Q: The target is a PerC family transcriptional regulator from Enterobacterales, possibly just one domain of it. Its sequence is: MSKHQSGKPATTTLFSSSAIASKYQQSALTLEAKGAWRRAARQWLALFDCVGSDHEREYAALQREKCLTRAEELTRLAGKLANKTDSK

The starting binder, an antibody Fv, is: VH: EVQLVQSGAEVKKPGASVKVSCKASGYTSTNYKMHWVRQAPGQGLEWIGYIYVPLGNATYRRKFQGRVTMTADTSTSTVYMELSSLRSEDTAVYYCARLEFGLFSTYKEYWGQGTLVTVSS VL: DVQVTQSPSSLSASVGDRVTITCRSSQSLIDAFGYLDLSWYLHKPGKAPQLLIYEGSTRYSGVPDRFSGSGSGTDFTLTISSLQPEDFATYYCQQYLSKVRTFGQGTKVEIK

The two are predicted to dock like this:
Amino acid sequence: MSKHQSGKPATTTLFSSSAIASKYQQSALTLEAKGAWRRAARQWLALFDCVGSDHEREYAALQREKCLTRAEELTRLAGKLANKTDSK
Amino acid sequence: EVQLVQSGAEVKKPGASVKVSCKASGYTSTNYKMHWVRQAPGQGLEWIGYIYVPLGNATYRRKFQGRVTMTADTSTSTVYMELSSLRSEDTAVYYCARLEFGLFSTYKEYWGQGTLVTVSS
Amino acid sequence: DVQVTQSPSSLSASVGDRVTITCRSSQSLIDAFGYLDLSWYLHKPGKAPQLLIYEGSTRYSGVPDRFSGSGSGTDFTLTISSLQPEDFATYYCQQYLSKVRTFGQGTKVEIK
Repeated sequence: MSKHQSGKPATTTLFSSSAIASKYQQSALTLEAKGAWRRAARQWLALFDCVGSDHEREYAALQREKCLTRAEELTRLAGKLANKTDSK
Repeated sequence: EVQLVQSGAEVKKPGASVKVSCKASGYTSTNYKMHWVRQAPGQGLEWIGYIYVPLGNATYRRKFQGRVTMTADTSTSTVYMELSSLRSEDTAVYYCARLEFGLFSTYKEYWGQGTLVTVSS
Repeated sequence: DVQVTQSPSSLSASVGDRVTITCRSSQSLIDAFGYLDLSWYLHKPGKAPQLLIYEGSTRYSGVPDRFSGSGSGTDFTLTISSLQPEDFATYYCQQYLSKVRTFGQGTKVEIK
């Protein structure tokens, strides 16, 4: 049996057999597209909590960590810009 | 490199509680589950539950629901399993185990050395 | 909970024998990514369990080639092609499709 090829699936859901899991995945992807990284991370956590398989949970956890990393990068950039602003 | 070191053997009376610790060392990721598995004398392996360390939430096998509590102290990299209302059939070697996912990385598995808990009057 | 049942409960074998152990799940262990969420462990008294096979057929790092696994969603087989002295132990399958993991009851492989 060949393994499923790893990577982000296209727009089709991996979780078509679970309406709840599919909803969380789609919500997270929509929020990512808007740049709402911390809100997307919360939806990936919701997916993580509702799936059972270790592979499914790993997928959700990794997506959440990607979102949190992007959110931290934006916070760091905002701090960098604030440090370059003249004091009033 | 990665090591899980458990607390020492315990002798308890029926009705008491036991708290076993599992200290992790040798890695930097906090995104993991810590599983607990036991083996009573002459019996097979029995999965108890896991704690998801980053959030401190746990999943237990139904037969242990209400008697087991798992907690994590991330400042010391230590996970605890407390089993209450002990009975003689809870006499077992208790193992902690870290199971890393392998979907996007190499699957890795680490086990503690085991902690003997003896419940006797 | 997802149940897994092993057969046989025990067997006697000699060094060099081919050994086959089966594990049957109460439901399919195929996850959303198409993986078979079943592992095989070797366990000796006084030692932690040792992972042999995961994902139905993938050998864990450092596991000798004589160990192989196969499966079809509900029916799984561990094969030891030529039993060695260190292989006399108890073997367990474990499902990890659900949040609650379950072990089979074990198969003790004893020296004949």

Where does it sit?

A: Mainly on the target's stretch from Phe48 to Leu62, where a short loop joins two helices, and on nearby Leu14 and Phe15. All structures and outcomes here are computed predictions, not measurements. Binder residues are marked heavy or light, the rest are the target's, and numbering is sequential along each chain.

Q: The start is our working design. Heavy Ser105, in CDR-H3, grazes Glu58. How would heavy S105N change the interaction?

A: It likely wouldn't change it, so serine stays. Asparagine also only brushes Glu58, which suggests a peripheral position.

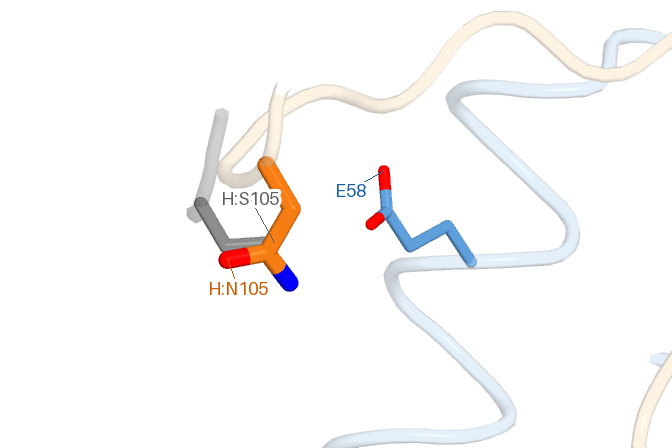
Heavy S105N near target Glu58, with the old side chain gray, the new one orange and target residues blue. Only one of the repeated predictions is pictured each time, with dashes for its possible hydrogen bonds; only those that persist from model to model count as bonds in the text.

Q: Light Tyr35, in CDR-L1, rests against Lys3 and His55. Does light Y35S make the binder stick better?

A: No, predicted binding is worse. The variant has no reliable pose to inspect, but serine is probably too small to replace the ring's packing.

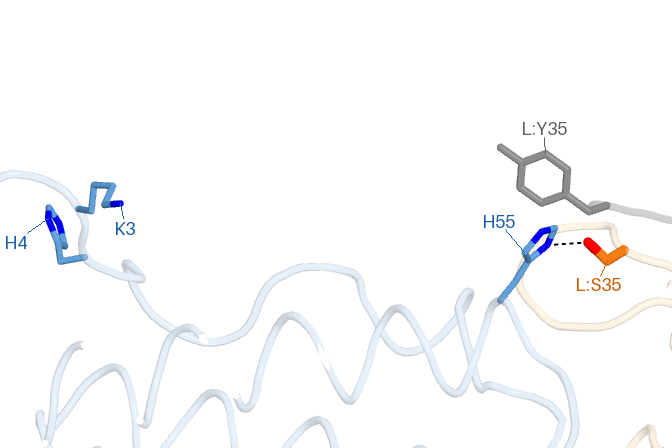
Light Y35S with target Lys3, His4 and His55.

Q: Light Y35W puts a larger ring in place of that tyrosine beside Lys3 and His55. Does it bind more tightly than the working design?

A: No, modelled binding is weaker, and the pose is again uncertain. With both a smaller and a larger residue losing, tyrosine's particular shape or its hydroxyl may matter.

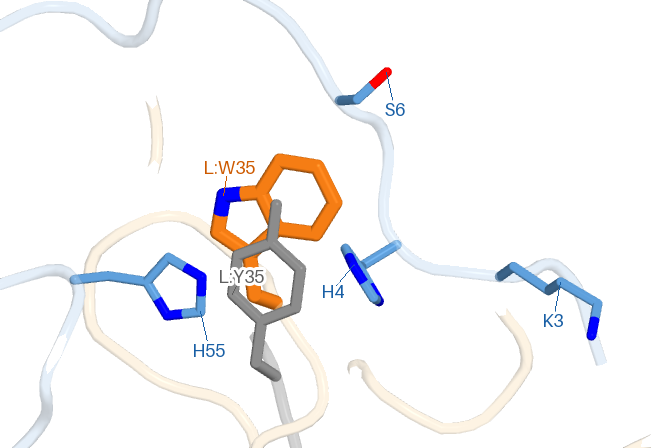
Light Y35W with target Lys3, His4, Ser6 and His55.

Q: Light Ala32, in CDR-L1, lies against Phe15 and Glu56, and its backbone hydrogen-bonds to Glu56. What is the expected effect of light A32I?

A: It is expected to diminish binding, so alanine stays. No dependable pose emerges, though a side chain that branches so near the backbone might disturb that hydrogen bond.

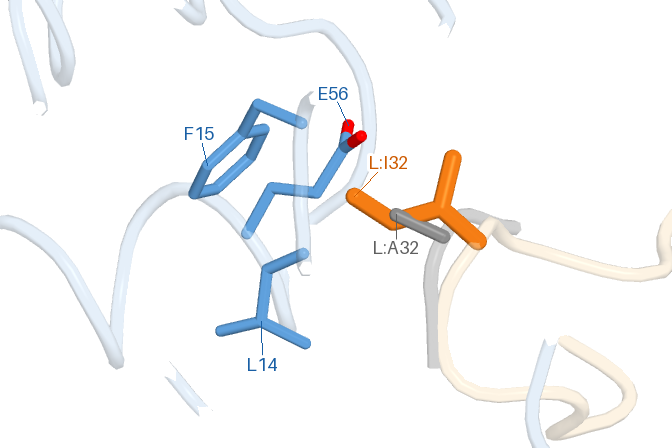
Light A32I with target Leu14, Phe15 and Glu56.

Q: Heavy Lys33, in CDR-H1, forms a salt bridge with Asp54 and sits near positively charged Arg57. Your verdict on heavy K33D: tighter, looser or the same?

A: Far tighter, by prediction, and this becomes the working design. Aspartate bridges to Arg57 and now has Asp54 as its like-charged neighbour, while light Asp31 loses a hydrogen bond to His55. The position apparently feels Arg57 more than Asp54, so removing the positive charge may be much of the benefit.

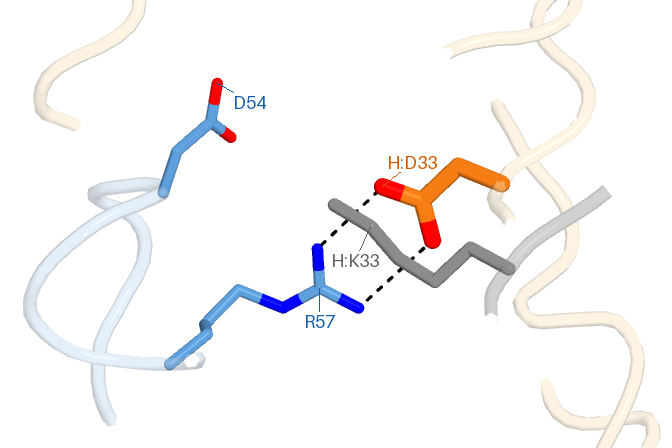
Heavy K33D with target Asp54 and Arg57.

Q: Light Phe33, in CDR-L1, nestles among Leu14, His55, Glu56 and Tyr59. I need a binder at least as good as the working design. Does light F33N clear that bar?

A: No, it is predicted to fall far short and cannot be placed with confidence. Small, polar asparagine probably cannot fill the space the ring occupies.

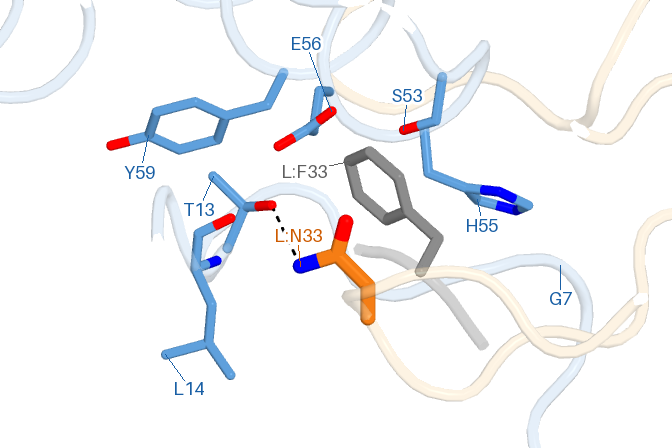
Light F33N with target residues including Leu14, His55, Glu56 and Tyr59.

Q: This step combines heavy N57K, heavy L103Y and light I30L. Heavy Asn57 in CDR-H2 skims Asp49, heavy Leu103 in CDR-H3 leans on Glu58, and light Ile30 has no lasting contact. How would the interaction change?

A: It is predicted to strengthen, and all three substitutions carry forward. Heavy Lys57 forms a salt bridge with Asp49. Heavy Tyr103 lies against Asp54 and His55, hydrogen-bonding to Asp54 and, through its backbone, Glu58. Light Leu30 stays off the target.

Elsewhere, heavy Tyr50 gains a hydrogen bond to Arg57, light Asp31 regains its bond to His55, and heavy Phe104 meets His55. The added polar pairing plausibly helps, but no single substitution can be credited.

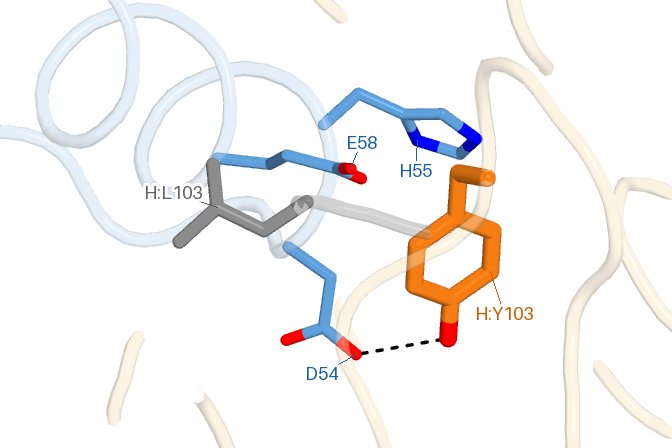
Heavy L103Y with target Asp54, His55 and Glu58, the old binder laid onto the new pose.

Q: Heavy Phe104, in CDR-H3, covers His55, Glu58 and Tyr59, while light Ala32 touches Leu14, Phe15 and Glu56. Does heavy F104R with light A32F improve binding?

A: No, computed binding is worse, and neither is kept. Heavy Arg104 finds no steady partner, though heavy Tyr103 picks up Tyr59. Light Phe32 keeps the backbone bond and touches Phe15, Ser18 and Glu56, but not Leu14. Either substitution could be responsible.

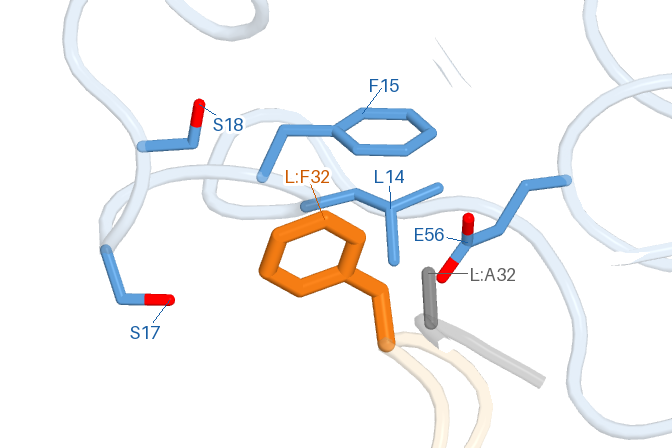
Light A32F with target Leu14, Phe15, Ser17, Ser18 and Glu56.

Q: Light Leu36, in CDR-L1, has no stable target contact. Does the light L36N variant bind more tightly?

A: No, predicted binding is essentially unchanged, probably because asparagine doesn't engage the target either. Leucine stays.

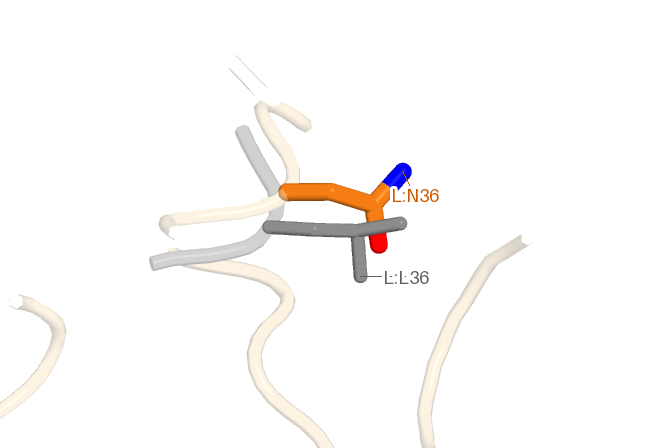
Light L36N, with no target residue close enough to draw.

Q: Heavy Tyr52 in CDR-H2 rests on Phe48, heavy Leu99 in CDR-H3 grazes Asp54, and light Ala32 still meets Leu14, Phe15 and Glu56. What should I expect from heavy Y52F, heavy L99D and light A32K together?

A: They are expected to diminish binding greatly, and are dropped. Without a trustworthy pose, contacts can't explain why. An aspartate beside Asp54 could be repelled, but the other substitutions may contribute too.

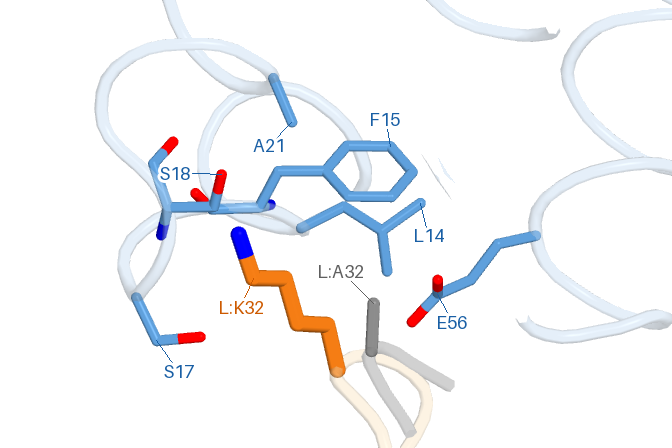
Light A32K laid onto the earlier design's pose, with target residues including Leu14, Phe15 and Glu56.

Q: Heavy Leu99 only just reaches Asp54, while heavy Tyr103 engages Asp54, His55 and Glu58. Heavy L99R with heavy Y103L: tighter, looser or the same?

A: Tighter, as modelled, and both enter the working design. Heavy Arg99 presses against Asp54 and forms salt bridges with it and Glu58, while the restored heavy Leu103 merely brushes Glu58. Light Arg101 gains a hydrogen bond to Gly52's backbone but nears like-charged Arg57. Light Asp31 loses its hydrogen bond to His55, and light Asp37 those to Ser53 and His55. Pairing arginine with the acidic patch probably outweighs these losses, although its effect isn't isolated.

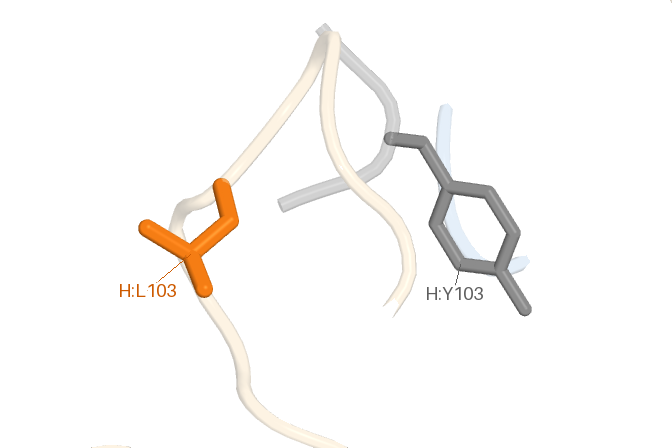
Heavy Y103L, the old binder laid onto the new pose, with no target residue near enough to draw.

Q: Heavy Phe104 now lies against His55 and Glu58. Is heavy F104L at least as good as the working design?

A: Yes, it is predicted to match it, though it isn't adopted. Leucine makes only glancing contact with those residues, so the ring's packing seems to add little.

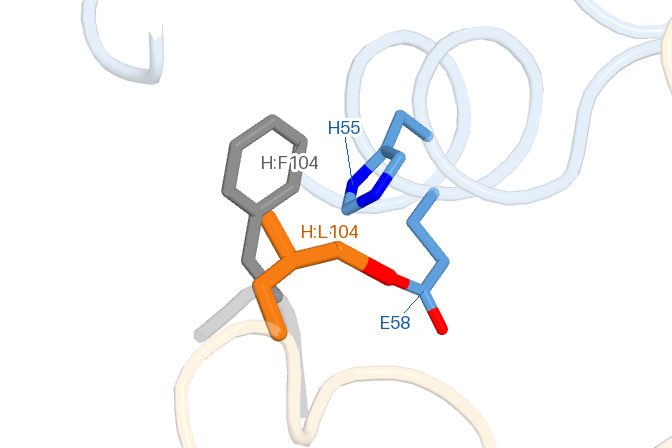
Heavy F104L with target His55 and Glu58, the old binder laid onto the new pose.

Q: Heavy Tyr52 sits on Phe48, light Asp37 in CDR-L1 skims Ser53, and light Tyr96 in CDR-L3 brushes Gly52, Ser53 and Asp54. How would heavy Y52E, light D37E and light Y96F change the interaction?

A: They are predicted to weaken it sharply, and none is kept. Heavy Glu52 still touches Phe48 and bridges to Arg57, but lies near negative Asp49. Light Glu37 presses on Ser53, and light Phe96 remains marginal. The pose shifts: light Phe33 reaches Pro9, heavy Tyr50 loses its bond to Arg57, and heavy Arg99 loses its Asp54 packing and Glu58 bridge. A new salt bridge apparently cannot repay that disruption, whichever substitution causes it.

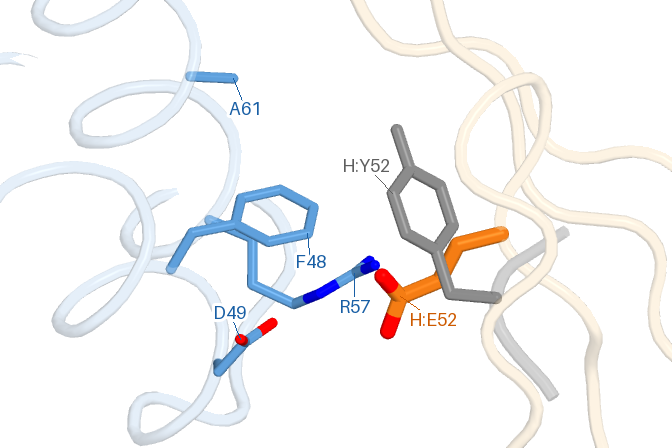
Heavy Y52E with target Phe48, Asp49, Arg57 and Ala61.

Q: Heavy Arg99 bridges Asp54 and Glu58, and light Glu55 in CDR-L2 hydrogen-bonds to His55. Light Lys99 in CDR-L3 runs along Asp49, Val51 and Gly52, near Arg57, and bonds to Val51's backbone. Do heavy R99K, light E55L and light K99N make the binder stick better?

A: No, modelled binding is worse, so the working design stands. Heavy Lys99 bridges only to Asp54, light Leu55 touches His55 without a hydrogen bond, and light Asn99 hardly reaches the loop. Heavy Leu103 gains contact with Glu58, but heavy Phe104 loses it, and heavy Phe101 leaves Phe48. Each substitution gives up a polar interaction, so any could contribute.

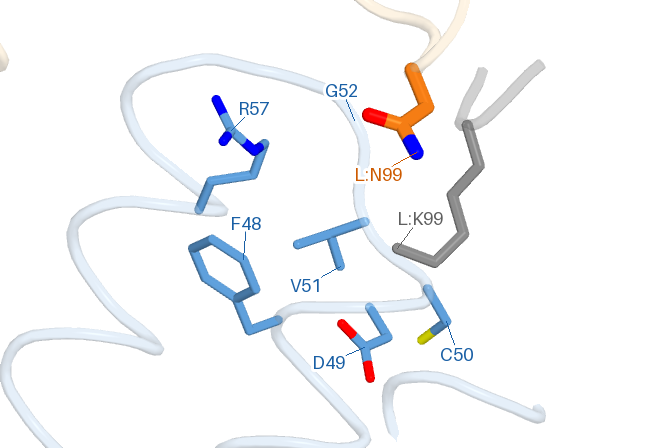
Light K99N with target residues including Asp49, Val51, Gly52 and Arg57.

Q: Heavy Asp33 pairs with Arg57 near Asp54, heavy Phe101 in CDR-H3 contacts Phe48, Arg57, Glu58 and Ala61, and light Tyr96 skims Gly52 to Asp54. Does a variant with heavy D33T, heavy F101W and light Y96Q bind more tightly?

A: No, computed binding is essentially unchanged, and nothing carries forward. Heavy Thr33 has no steady contact, heavy Trp101 rests only on Glu58, and light Gln96 stays marginal. Heavy Leu55 and heavy Lys57 move against Phe48, perhaps offsetting the loss of heavy Tyr50's Arg57 packing and heavy Arg99's Asp54 packing and Glu58 bridge. This hints that avoiding lysine at heavy position 33 matters more than having aspartate.

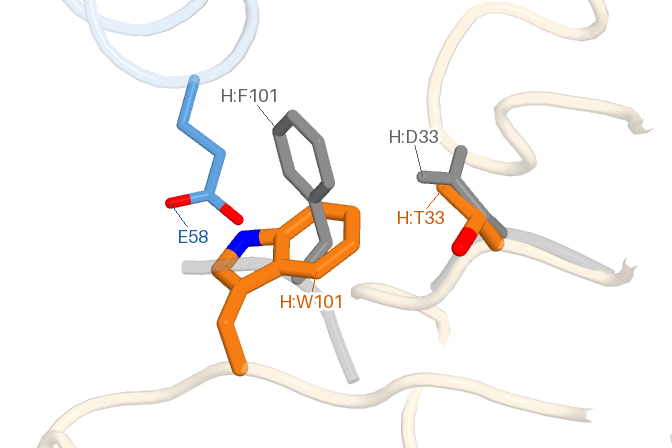
Heavy F101W and heavy D33T with target Glu58, the old binder laid onto the new pose.

Q: Heavy Leu103 grazes Glu58, as light Tyr96 does Gly52, Ser53 and Asp54. What is the expected effect of heavy L103S with light Y96G?

A: No appreciable effect is expected, and neither is adopted. Heavy Ser103 brushes Leu62, and light Gly96 keeps the same faint contacts. Neither large side chain seems to bear much load.

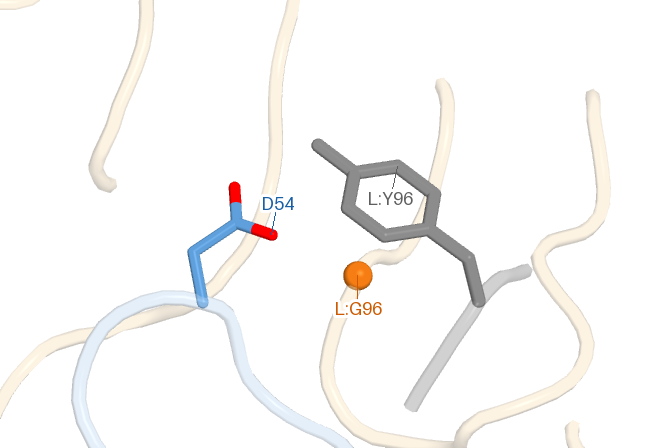
Light Y96G with target Asp54.

Q: Heavy F104S replaces the ring lying against His55 and Glu58. Tighter, looser or the same?

A: The same, by prediction, so phenylalanine stays. Serine makes no lasting contact, while light Phe33 picks up Pro9 and light Tyr35 picks up Ser6. As with leucine, the ring looks dispensable.

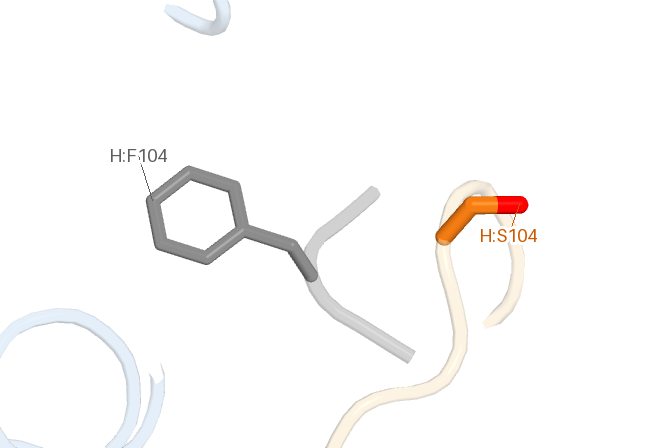
Heavy F104S, the old binder laid onto the new pose, with no target residue close enough to show.

Q: Heavy Lys57 forms a salt bridge with Asp49, and light Ala32 fits against Leu14, Phe15 and Glu56. Does heavy K57L with light A32H at least equal the working design?

A: Yes, it matches it in predicted binding, without replacing it. Heavy Leu57 only skims Leu45, Phe48 and Asp49. Light His32 keeps alanine's contacts and adds hydrogen bonds to Ser17 and Glu56, while light Asp31 slips off Glu56. Gains and losses may cancel, or both may be small. Size alone evidently doesn't rule out a residue at light position 32.

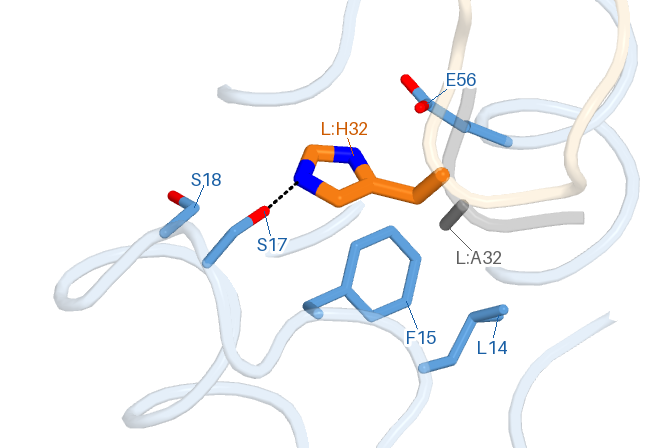
Light A32H with target Leu14, Phe15, Ser17, Ser18 and Glu56.

Q: Which design ranks best overall?

A: The one carrying heavy K33D, heavy N57K, heavy L99R and light I30L. It has a confidently modelled interface and is predicted to bind far better than the start: VH: EVQLVQSGAEVKKPGASVKVSCKASGYTSTNYDMHWVRQAPGQGLEWIGYIYVPLGKATYRRKFQGRVTMTADTSTSTVYMELSSLRSEDTAVYYCARREFGLFSTYKEYWGQGTLVTVSS VL: DVQVTQSPSSLSASVGDRVTITCRSSQSLLDAFGYLDLSWYLHKPGKAPQLLIYEGSTRYSGVPDRFSGSGSGTDFTLTISSLQPEDFATYYCQQYLSKVRTFGQGTKVEIK

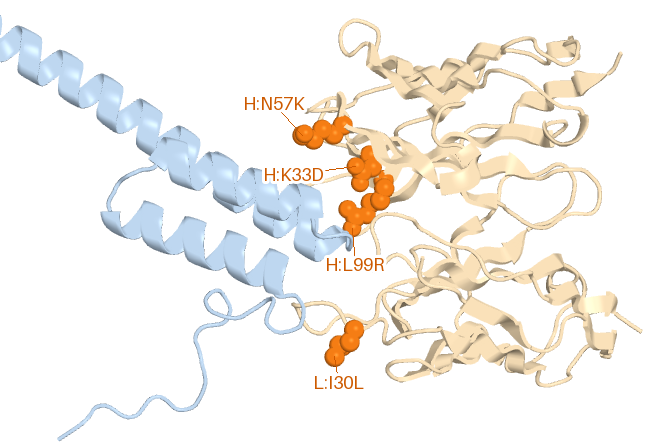
The whole final complex, target pale blue and binder pale orange, with side chains that differ from the start as orange spheres.

Q: What does this target want from a binder?

A: The predictions favor charges matched to the target's Asp54, Arg57 and Glu58. The clearest case is aspartate over lysine at heavy position 33, beside Arg57, though threonine is tolerated in one combination. Arginine at heavy 99, spanning Asp54 and Glu58, is supported only by combined substitutions, as, more weakly, is lysine at heavy 57 beside Asp49.

They also favor aromatic packing from CDR-L1: light Phe33 between Leu14 and Tyr59, and light Tyr35 on His55. Light position 32 suits alanine, or possibly histidine, with its backbone bonded to Glu56. Heavy Tyr52 on Phe48, light Glu55 on His55 and light Lys99 along the target loop look worth keeping, though none is varied alone. Heavy positions 103 to 105 and light 36 and 96 appear more forgiving.

The predictions disfavor asparagine at light 33, serine or tryptophan at light 35, and isoleucine at light 32. Less certainly, they argue against acidic residues at heavy 52 or 99, next to the target's own Asp49 and Asp54.